Editing an antibody against a UPF0033 domain

Our target is a UPF0033 domain-containing protein from Actinomycetes: MGGRRAVTTVDARGLRCPAPVIRLARAAADAPPGTELTVLATDPAAVHDVPAWARMRGHEMVSATEQDGVHSLTVRTHA

Our starting binder is an antibody Fv: VH: EVQLVESGGGLVKPGGSLKLSCAASGFTFSLYNMSWVRQTPEKRLEWVAMINQDGSKTYYPDSVKGRFTISRDNAKNTLYLQMSSLRSEDTAMYYCARVVLSNLFDYWGQGTLVTVSS VL: DIQMTQSPASQSASLGESVTITCLASQTIEEVVAWYQQKPGKSPQLLIYAADLLADGVPSRFSGSGSGTKFSFKISSLQAEDFVSYYCQQIESYPITFGGGTKLEIK

Modelled complex:
């Protein structure tokens, strides 16, 4: 279990767009294909920015949920 | 393939009006914010207007606020720019652009030329 | 408003060389800049977003870096098609603003 681990959850609560999706994009760039990454965001623009970014990159939207004003947006990186 | 085709440019006198159109194809238009960006004769790029997916929010720089109106018709896959009170400083190539990441322009049309001259 | 001061306005270089273009922001930018290429008679094309992430299909000889107020764009091993114009853009806030552009010319 030594060595680096890919980030699987990206905390971007309290940040204005585009910051949440940029942080997700940076985590995705470091991740192997097929990795599931979740960004936590409170700016409602992230609900549209994350799927648009995923389409731009060819990533898969896995889920989008919301609880108590926090959006959990999960993508799977493409091979 | 993504295509954005602008039209409606031309020669107009100061104080005049023009309406630009941008026909979109090759993607689901209603899922994207859209923008107009212009390029002056000096080759400077200037953002002109932004509109969100359903048209409920619009944004402008001070240089065009009150004179330009961005709008969209998602049933027709068309973006518009209504320009009024045109000035010589508005002379530019006007590009329609698709927006991702709130403010990033990942596809641009070929542009339509607007010339404001006496 | 965030002003982007791009330098140089023009740059000469030879095939196979490397060049660096700089954008200075008038205030600290948290989340970075984008870089566009514009060929003569064509519209801009996105190369780099988030300061250092390449758009799909962009060759690896293009790279970006920077944070805060200083952002750099580098082309390594210049090819003939690279001698065109480049623009930076801040994506932080409205009004959206661009650098003044850099024209890259073959020596």
């Amino acid at each position: 279990m030594g060595g680096r681990r890919a980030v699987t959850t990206v905390d971007a609560r309290g940040l204005r767009c585009p910051a949440p999706v940029i942080r997700l994009a940076r985590a995705a760039a470091d991740a192997p294909p097929g990795t599931e990454l979740t960004v936590l965001a409170t700016d409602p623009a992230a609900v549209h920015d994350v799927p648009a970014w995923a389409r731009m990159r060819g990533h898969e939207m896995v889920s989008a949920t919301e609880q108590d004003g926090v959006h959990s947006l999960t993508v799977r990186t493409h091979a | 393939e993504v295509q954005l085709v602008e039209s409606g440019g031309g020669l107009v006198k100061p104080g005049g009006s023009l309406k630009l159109s941008c026909a979109a194809s090759g993607f689901t238009f209603s899922l994207y914010n859209m923008s107009w960006v212009r390029q002056t004769p000096e080759k400077r790029l200037e953002w002109v207007a932004m509109i969100n997916q359903d048209g409920s929010k619009t944004y402008y720089p001070d240089s065009v606020k009150g004179r330009f109106t961005i709008s969209r018709d998602n049933a027709k896959n068309t973006l518009y720019l209504q320009m009024s009170s045109l000035r010589s400083e508005d002379t530019a190539m006007y590009y329609c652009a698709r927006v991702v990441l709130s403010n990033l322009f990942d596809y641009w049309g070929q542009g339509t030329l607007v010339t404001v001259s006496s | 408003d965030i002003q982007m001061t791009q330098s140089p306005a023009s740059q000469s270089a030879s095939l196979g060389e490397s060049v660096t273009i700089t954008c200075l922001a008038s205030q600290t930018i948290e989340e970075v800049v984008a870089w566009y290429q514009q060929k003569p008679g064509k519209s801009p094309q996105l190369l780099i977003y988030a300061a250092d992430l390449l758009a799909d299909g962009v060759p690896s000889r293009f790279s970006g870096s920077g944070s805060g107020t200083k952002f750099s764009f580098k082309i390594s091993s210049l090819q003939a098609e690279d001698f065109v114009s480049y623009y930076c853009q801040q994506i932080e806030s409205y009004p959206i603003t661009f650098g003044g552009g850099t024209k890259l010319e073959i020596k």

The site is largely helical. Pro18, Ala19, Val21, Ile22, Trp53 and Met56 offer hydrophobic surface, alongside the acidic Asp49 and the basic Arg26, Arg55 and Arg57. Target residues carry no prefix, while H: and L: mark the antibody's heavy and light chains, each numbered sequentially. Every structure and binding outcome here is computed, and none is measured. Each mutant is built on the best design so far, the current lead, and compared with it.

We begin with L:Y49F + L:E92G. The framework residue L:Tyr49 hydrogen-bonds to Trp53 and Arg57 and rests against Met56, while L:Glu92 only grazes Pro18. Once these edits are made, the predicted interaction is undermined. The phenylalanine lies against Met56 and Arg57, and the backbone of L:Leu54 picks up Arg57, but the tyrosine's hydrogen bonds are gone. The missing hydroxyl is a plausible cause, though the flexible glycine may contribute.

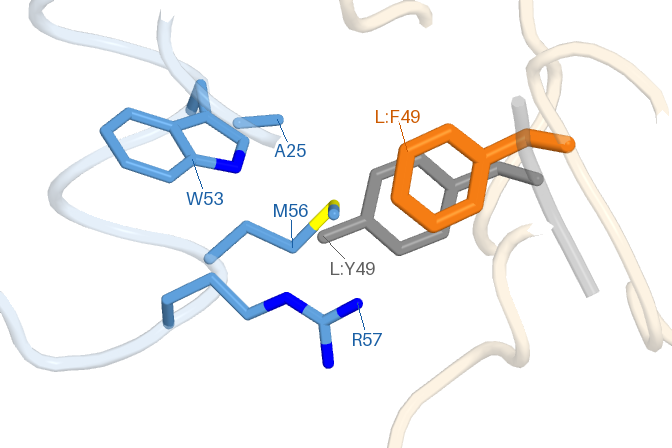
L:Y49F beside Trp53, Met56 and Arg57, with the old side chain gray, the new one orange and target residues blue. Each close-up shows one of several predicted models, with close polar atoms joined by dashes; the text goes by what most predictions agree on, which may be fewer bonds.

Next is H:L101A + L:E92D. H:Leu101, in CDR-H3, contacts Val21 and Trp53, and L:Glu92 again just brushes Pro18. Carrying this pair, the binder is predicted to interact more strongly, and it becomes the current lead. The alanine keeps Val21 but gives up Trp53, the aspartate still skims Pro18, and L:Tyr49 now leans on Arg57. A smaller residue may let the loop settle more comfortably, but we cannot separate the edits.

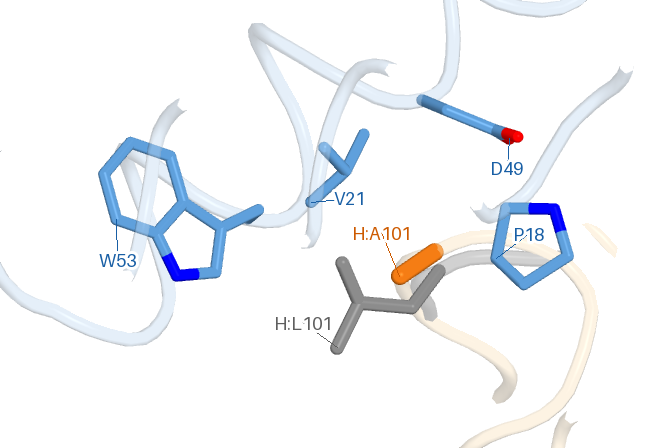
H:L101A with Pro18, Val21, Asp49 and Trp53.

Now take H:A101S + L:E31I + L:Y49F. H:Ala101 touches Val21, L:Glu31 lies against Pro18 and Ala19, and L:Tyr49 engages Trp53, Met56 and Arg57. The computed verdict is a large regression from the current lead. No reliable bound structure emerges, so we have no new contacts to read. Losing the tyrosine hydroxyl again is suggestive, although a polar serine beside Val21 could also cost something.

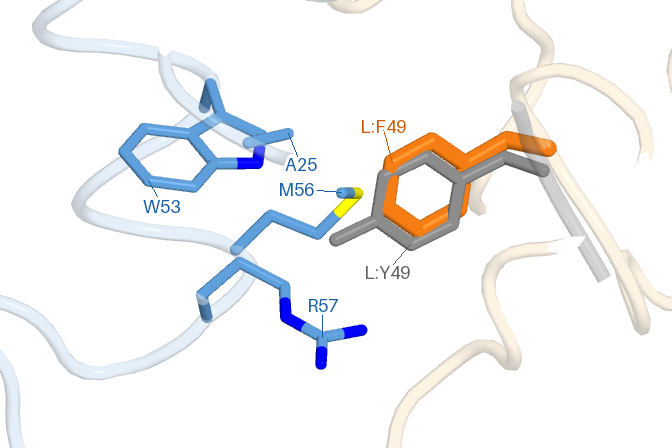
L:Y49F with Ala25, Trp53, Met56 and Arg57.

In H:S102A + L:A50P + L:L53N, the original H:Ser102 hydrogen-bonds to Asp49. In CDR-L2, L:Ala50 sits against Ile22 with its backbone bonded to Arg26, and L:Leu53 covers Ala25. The model says these edits greatly weaken the interface, and it cannot place the antibody with confidence. Alanine removes a hydroxyl, proline constrains the backbone, and asparagine puts a polar group on a nonpolar patch. Any of these might be responsible.

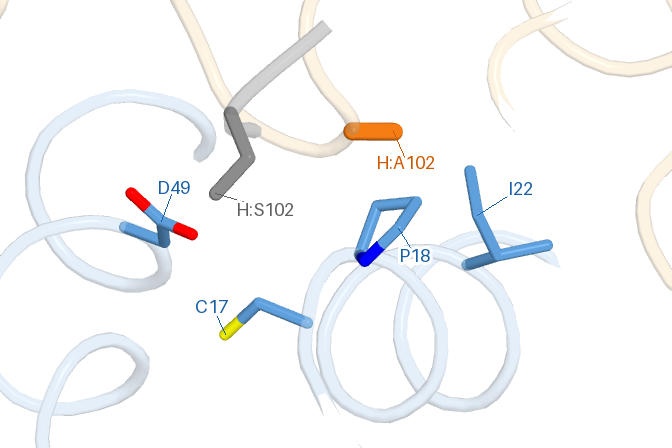
H:S102A laid onto the earlier design's pose, near Cys17, Pro18, Ile22 and Asp49.

Consider H:Y32I + H:N33F + L:Y49R. H:Tyr32 lies against Ala52 and Arg55 and hydrogen-bonds to the latter, H:Asn33 hardly reaches Asp49, and L:Tyr49 holds Trp53, Met56 and Arg57. Introduce these edits and you get a steep decline in predicted binding. Again the binding mode is unresolved. An arginine near Arg57 could be repelled, and isoleucine cannot replace the tyrosine's bond to Arg55, but neither effect is isolated.

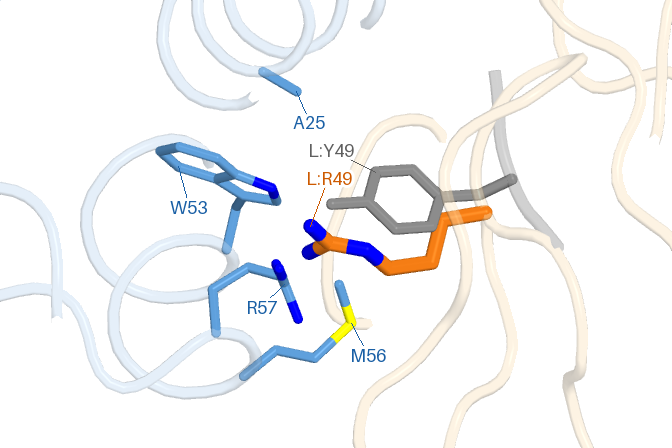
L:Y49R laid onto the earlier design's pose, near Trp53, Met56 and Arg57.

We turn to L:V32H, in CDR-L1, where the valine makes only glancing contact with Arg26. Once this edit is made, the modelled interaction is greatly strengthened, and we have a new current lead. The histidine fits against Pro18, Ala19 and Ile22. H:Ser102 also gains Pro18 and L:Glu31 gains Ile22, though L:Tyr49 loses its hydrogen bond to Arg57. This edit stands alone, so it earns the credit. The ring probably covers hydrophobic surface that valine is too short to reach.

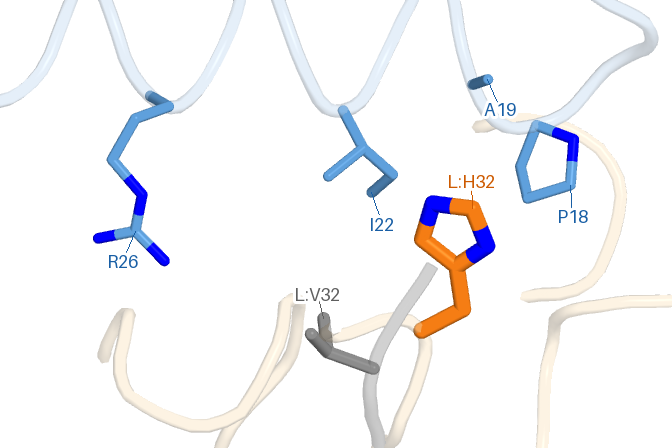
L:V32H with Pro18, Ala19, Ile22 and Arg26.

Next comes H:Q53H + H:S102R + L:E31D. H:Gln53 hydrogen-bonds to His48, H:Ser102 touches Pro18 and bonds to Asp49, and L:Glu31 contacts Ile22 and forms a salt bridge with Arg26. Carrying these edits, the binder roughly matches the current lead in predicted strength, so the lead stays. The histidine touches His48 without a hydrogen bond, and the aspartate keeps the salt bridge. The arginine trades Asp49 for packing and a hydrogen bond at the backbone of Cys17, while H:Val100 gains Trp53. Gains and losses may simply cancel.

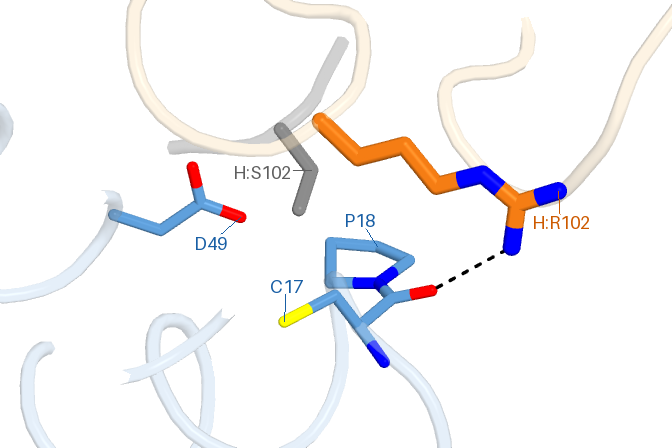
H:S102R with Cys17, Pro18 and Asp49.

With H:Y32E, we replace the CDR-H1 tyrosine that rests on Ala52 and Arg55 and hydrogen-bonds to that arginine. The computed result is essentially no change from the current lead. The glutamate forms a salt bridge with Arg55, but the ring's packing disappears, as does the contact between H:Ala101 and Val21. Charge pairing seems to compensate without adding anything.

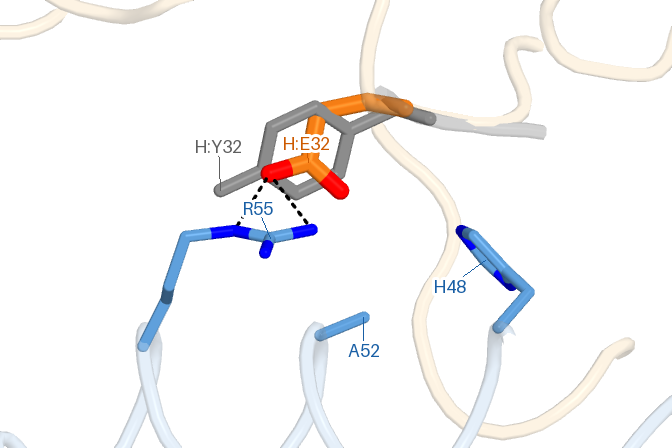
H:Y32E with His48, Ala52 and Arg55.

Next door is H:L31V. The leucine lies along Arg55, and its backbone hydrogen-bonds to that residue. The model says this edit leaves the interface about as strong as before. Valine still touches Arg55, although the backbone bond goes and H:Ser102 slips off Pro18. Apparently this position does not need leucine's full length.

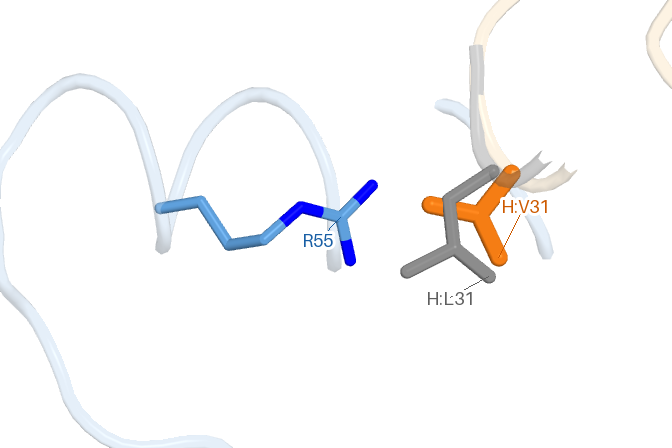
H:L31V beside Arg55.

H:L31K + H:Y32E changes both neighbours, each of which packs against Arg55 and hydrogen-bonds to it. Introduce the pair and you get no real shift in predicted binding. The lysine scarcely touches Arg55, the glutamate forms its salt bridge, and L:Tyr49 recovers its bond to Arg57. This edge of the interface appears to accept quite different chemistry. We keep the current lead.

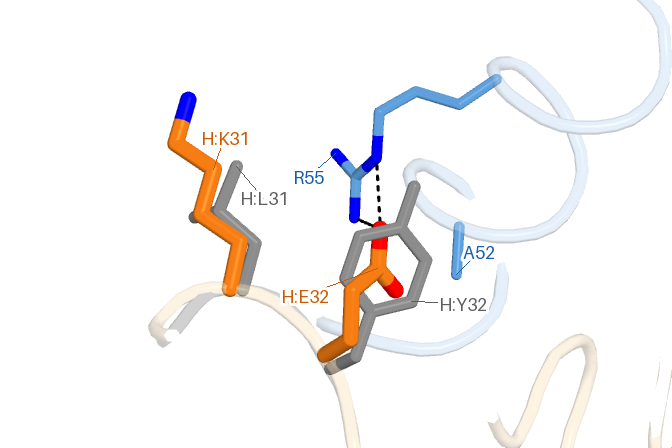
H:L31K + H:Y32E with Ala52 and Arg55.

Now we have H:Y32H + L:D56Y. H:Tyr32 engages Ala52 and Arg55, while L:Asp56 forms a salt bridge with Arg57. Once these edits are made, the computed interaction is weakened. The histidine retains Ala52 and a hydrogen bond to Arg55, but the new tyrosine barely reaches Arg57. Since the heavy-chain position tolerates glutamate, the lost salt bridge is the likelier cause, though that remains an inference.

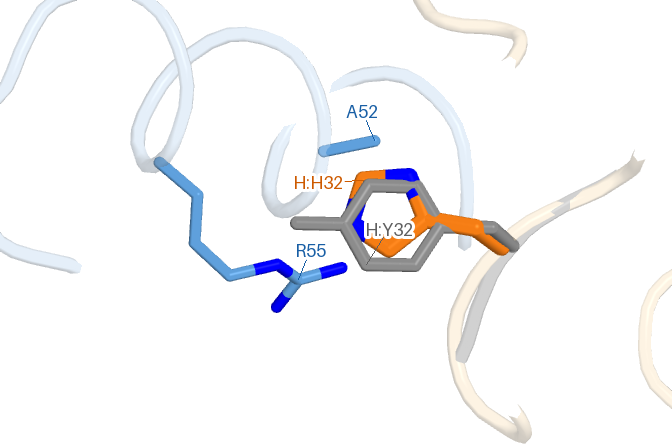
H:Y32H with Ala52 and Arg55.

L:H32F swaps the ring that sits against Pro18, Ala19 and Ile22. Carrying it, the binder is expected to hold the target about as well as the current lead, which stays. Phenylalanine covers the same residues. That suggests a ring's size and shape matter here more than histidine's polar nitrogens.

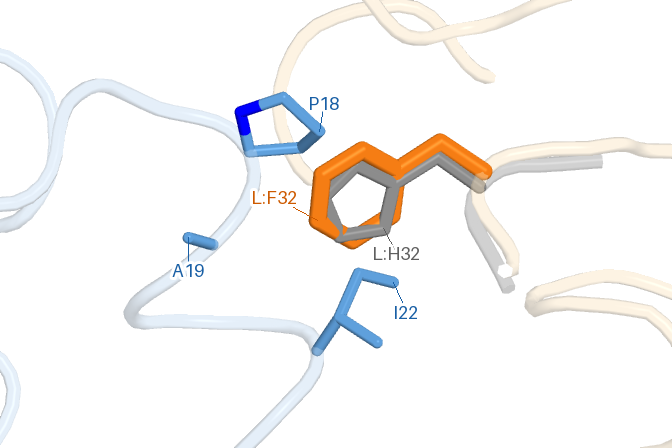
L:H32F with Pro18, Ala19 and Ile22.

In L:A50L, we change the alanine that nestles against Ile22 and bonds to Arg26 through its backbone. The prediction is a severe regression from the current lead. There is no trustworthy complex to inspect, but this single edit is enough to cause the drop. Most likely the space is too tight for leucine, which would also fit the earlier loss in the mutant containing proline here.

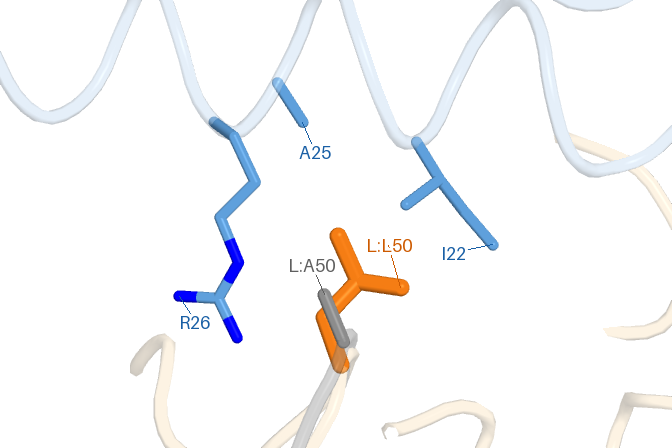
L:A50L with Ile22, Ala25 and Arg26.

Take H:L31K + H:N103Y + L:Y94L. H:Leu31 packs and bonds with Arg55, H:Asn103 grazes Pro18, and L:Tyr94 has no consistent target contact. The model says this combination strengthens the interface, and it becomes the current lead. The new tyrosine settles against Pro18. The lysine preserves the contacts with Arg55 despite bringing like charges together, L:Leu94 has no stable contact either, and H:Ala101 loses its packing on Val21. Better coverage of Pro18 is an attractive explanation, but no mutant tests that edit alone.

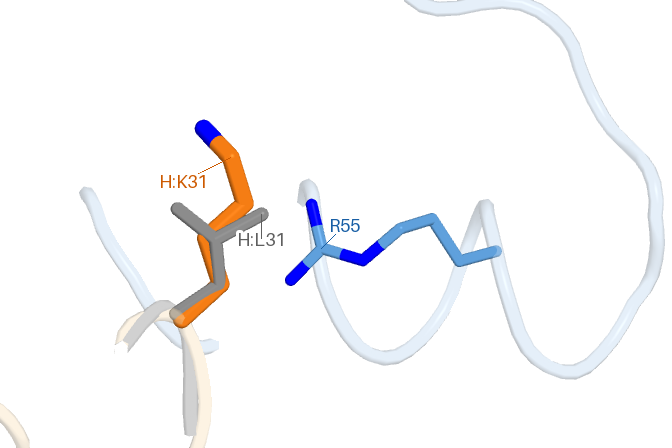
H:L31K beside Arg55.

Next is H:S102N + H:D106I + L:D56Q. H:Ser102 touches Pro18 and bonds to Asp49, H:Asp106 lies against Met56, and L:Asp56 pairs with Arg57. Introduce these and you get a sharp fall in predicted binding. The asparagine contacts Pro18, Val21 and Ile22 but no longer bonds to Asp49. Isoleucine keeps Met56, glutamine reduces the salt bridge to a hydrogen bond, and H:Ala101 regains Val21. The lost polar interactions probably matter, although the arginine mutant shows that losing Asp49 can be offset.

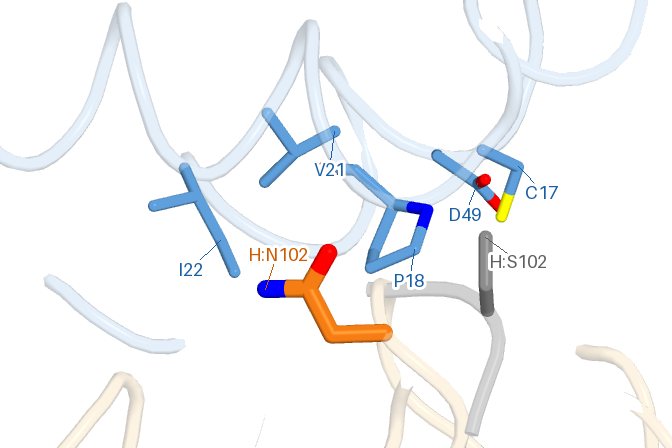
H:S102N with Cys17, Pro18, Val21, Ile22 and Asp49.

H:Y103F removes the hydroxyl from the tyrosine resting on Pro18. Once this edit is made, the predicted interaction is preserved at about the same level, and the current lead stays. Phenylalanine keeps Pro18 and also touches Cys17. The ring seems to supply what this position contributes.

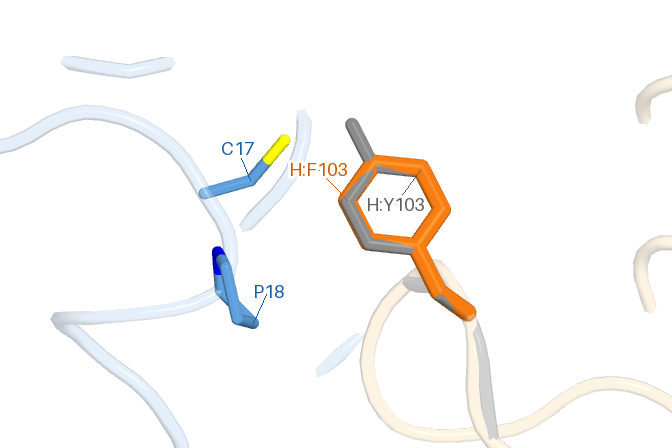
H:Y103F with Cys17 and Pro18.

Then we have H:V100T + H:A101G + L:D52A. H:Val100 contacts Ala52, H:Ala101 lightly brushes Pro18, Val21 and Asp49, and L:Asp52 forms a salt bridge with Arg26. Carrying these edits, the binder is predicted to interact far more weakly than the current lead. No dependable pose is found. Added polarity beside Ala52, a looser CDR-H3 and the missing charge partner for Arg26 are all possible causes.

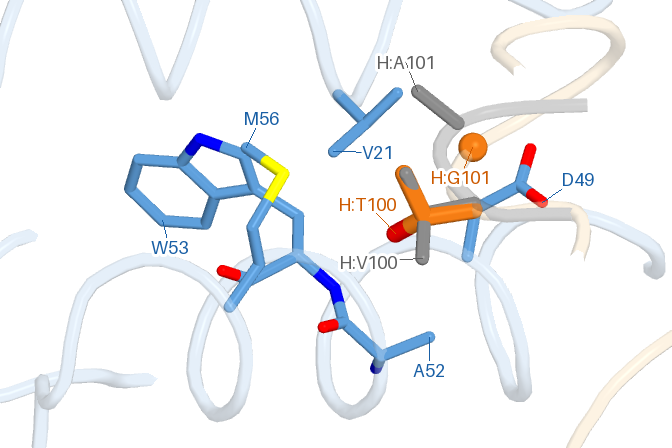
H:V100T + H:A101G laid onto the earlier design's pose, near Val21, Asp49, Ala52, Trp53 and Met56.

The best design overall therefore carries H:L31K + H:L101A + H:N103Y + L:V32H + L:E92D + L:Y94L: VH: EVQLVESGGGLVKPGGSLKLSCAASGFTFSKYNMSWVRQTPEKRLEWVAMINQDGSKTYYPDSVKGRFTISRDNAKNTLYLQMSSLRSEDTAMYYCARVVASYLFDYWGQGTLVTVSS VL: DIQMTQSPASQSASLGESVTITCLASQTIEEHVAWYQQKPGKSPQLLIYAADLLADGVPSRFSGSGSGTKFSFKISSLQAEDFVSYYCQQIDSLPITFGGGTKLEIK

It is predicted to bind far better than the start, with a confidently modelled interface. In that structure, L:Asp92 also reaches Arg16 through a salt bridge and a backbone hydrogen bond.

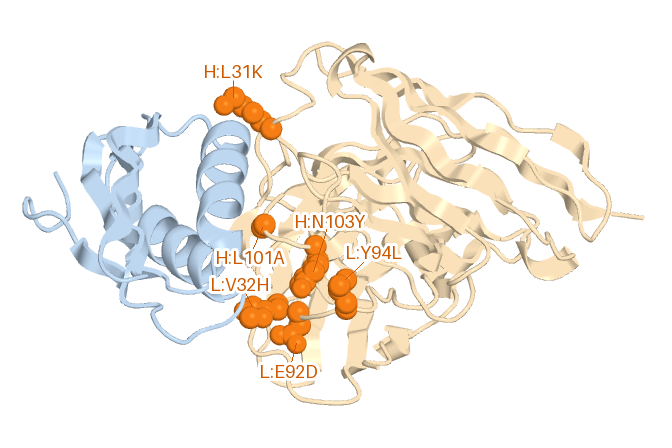
The whole final complex, with the target pale blue, the binder pale orange and side chains that differ from the start as orange spheres.

So what does this target want? Above all, the predictions favor a ring against Pro18, Ala19 and Ile22, supplied by L:His32 or equally by phenylalanine. A second ring, H:Tyr103 or phenylalanine, suits Pro18. They also favor staying small at L:Ala50, where leucine alone brings a large predicted loss.

The remaining preferences rest on combined edits and are less certain. The predictions favor L:Tyr49 against Trp53 and Met56, and acidic partners for the arginines: L:Asp52 for Arg26, L:Asp56 for Arg57 and L:Asp92 for Arg16. In CDR-H3, they favor the small nonpolar H:Val100 and H:Ala101, with H:Ser102 bonding to Asp49, though arginine can be accommodated there. H:Lys31 and H:Tyr32, facing Arg55, occupy forgiving positions. What the predictions discourage is crowding CDR-L2 against Ile22, replacing L:Tyr49, or removing the acids that meet Arg26 and Arg57.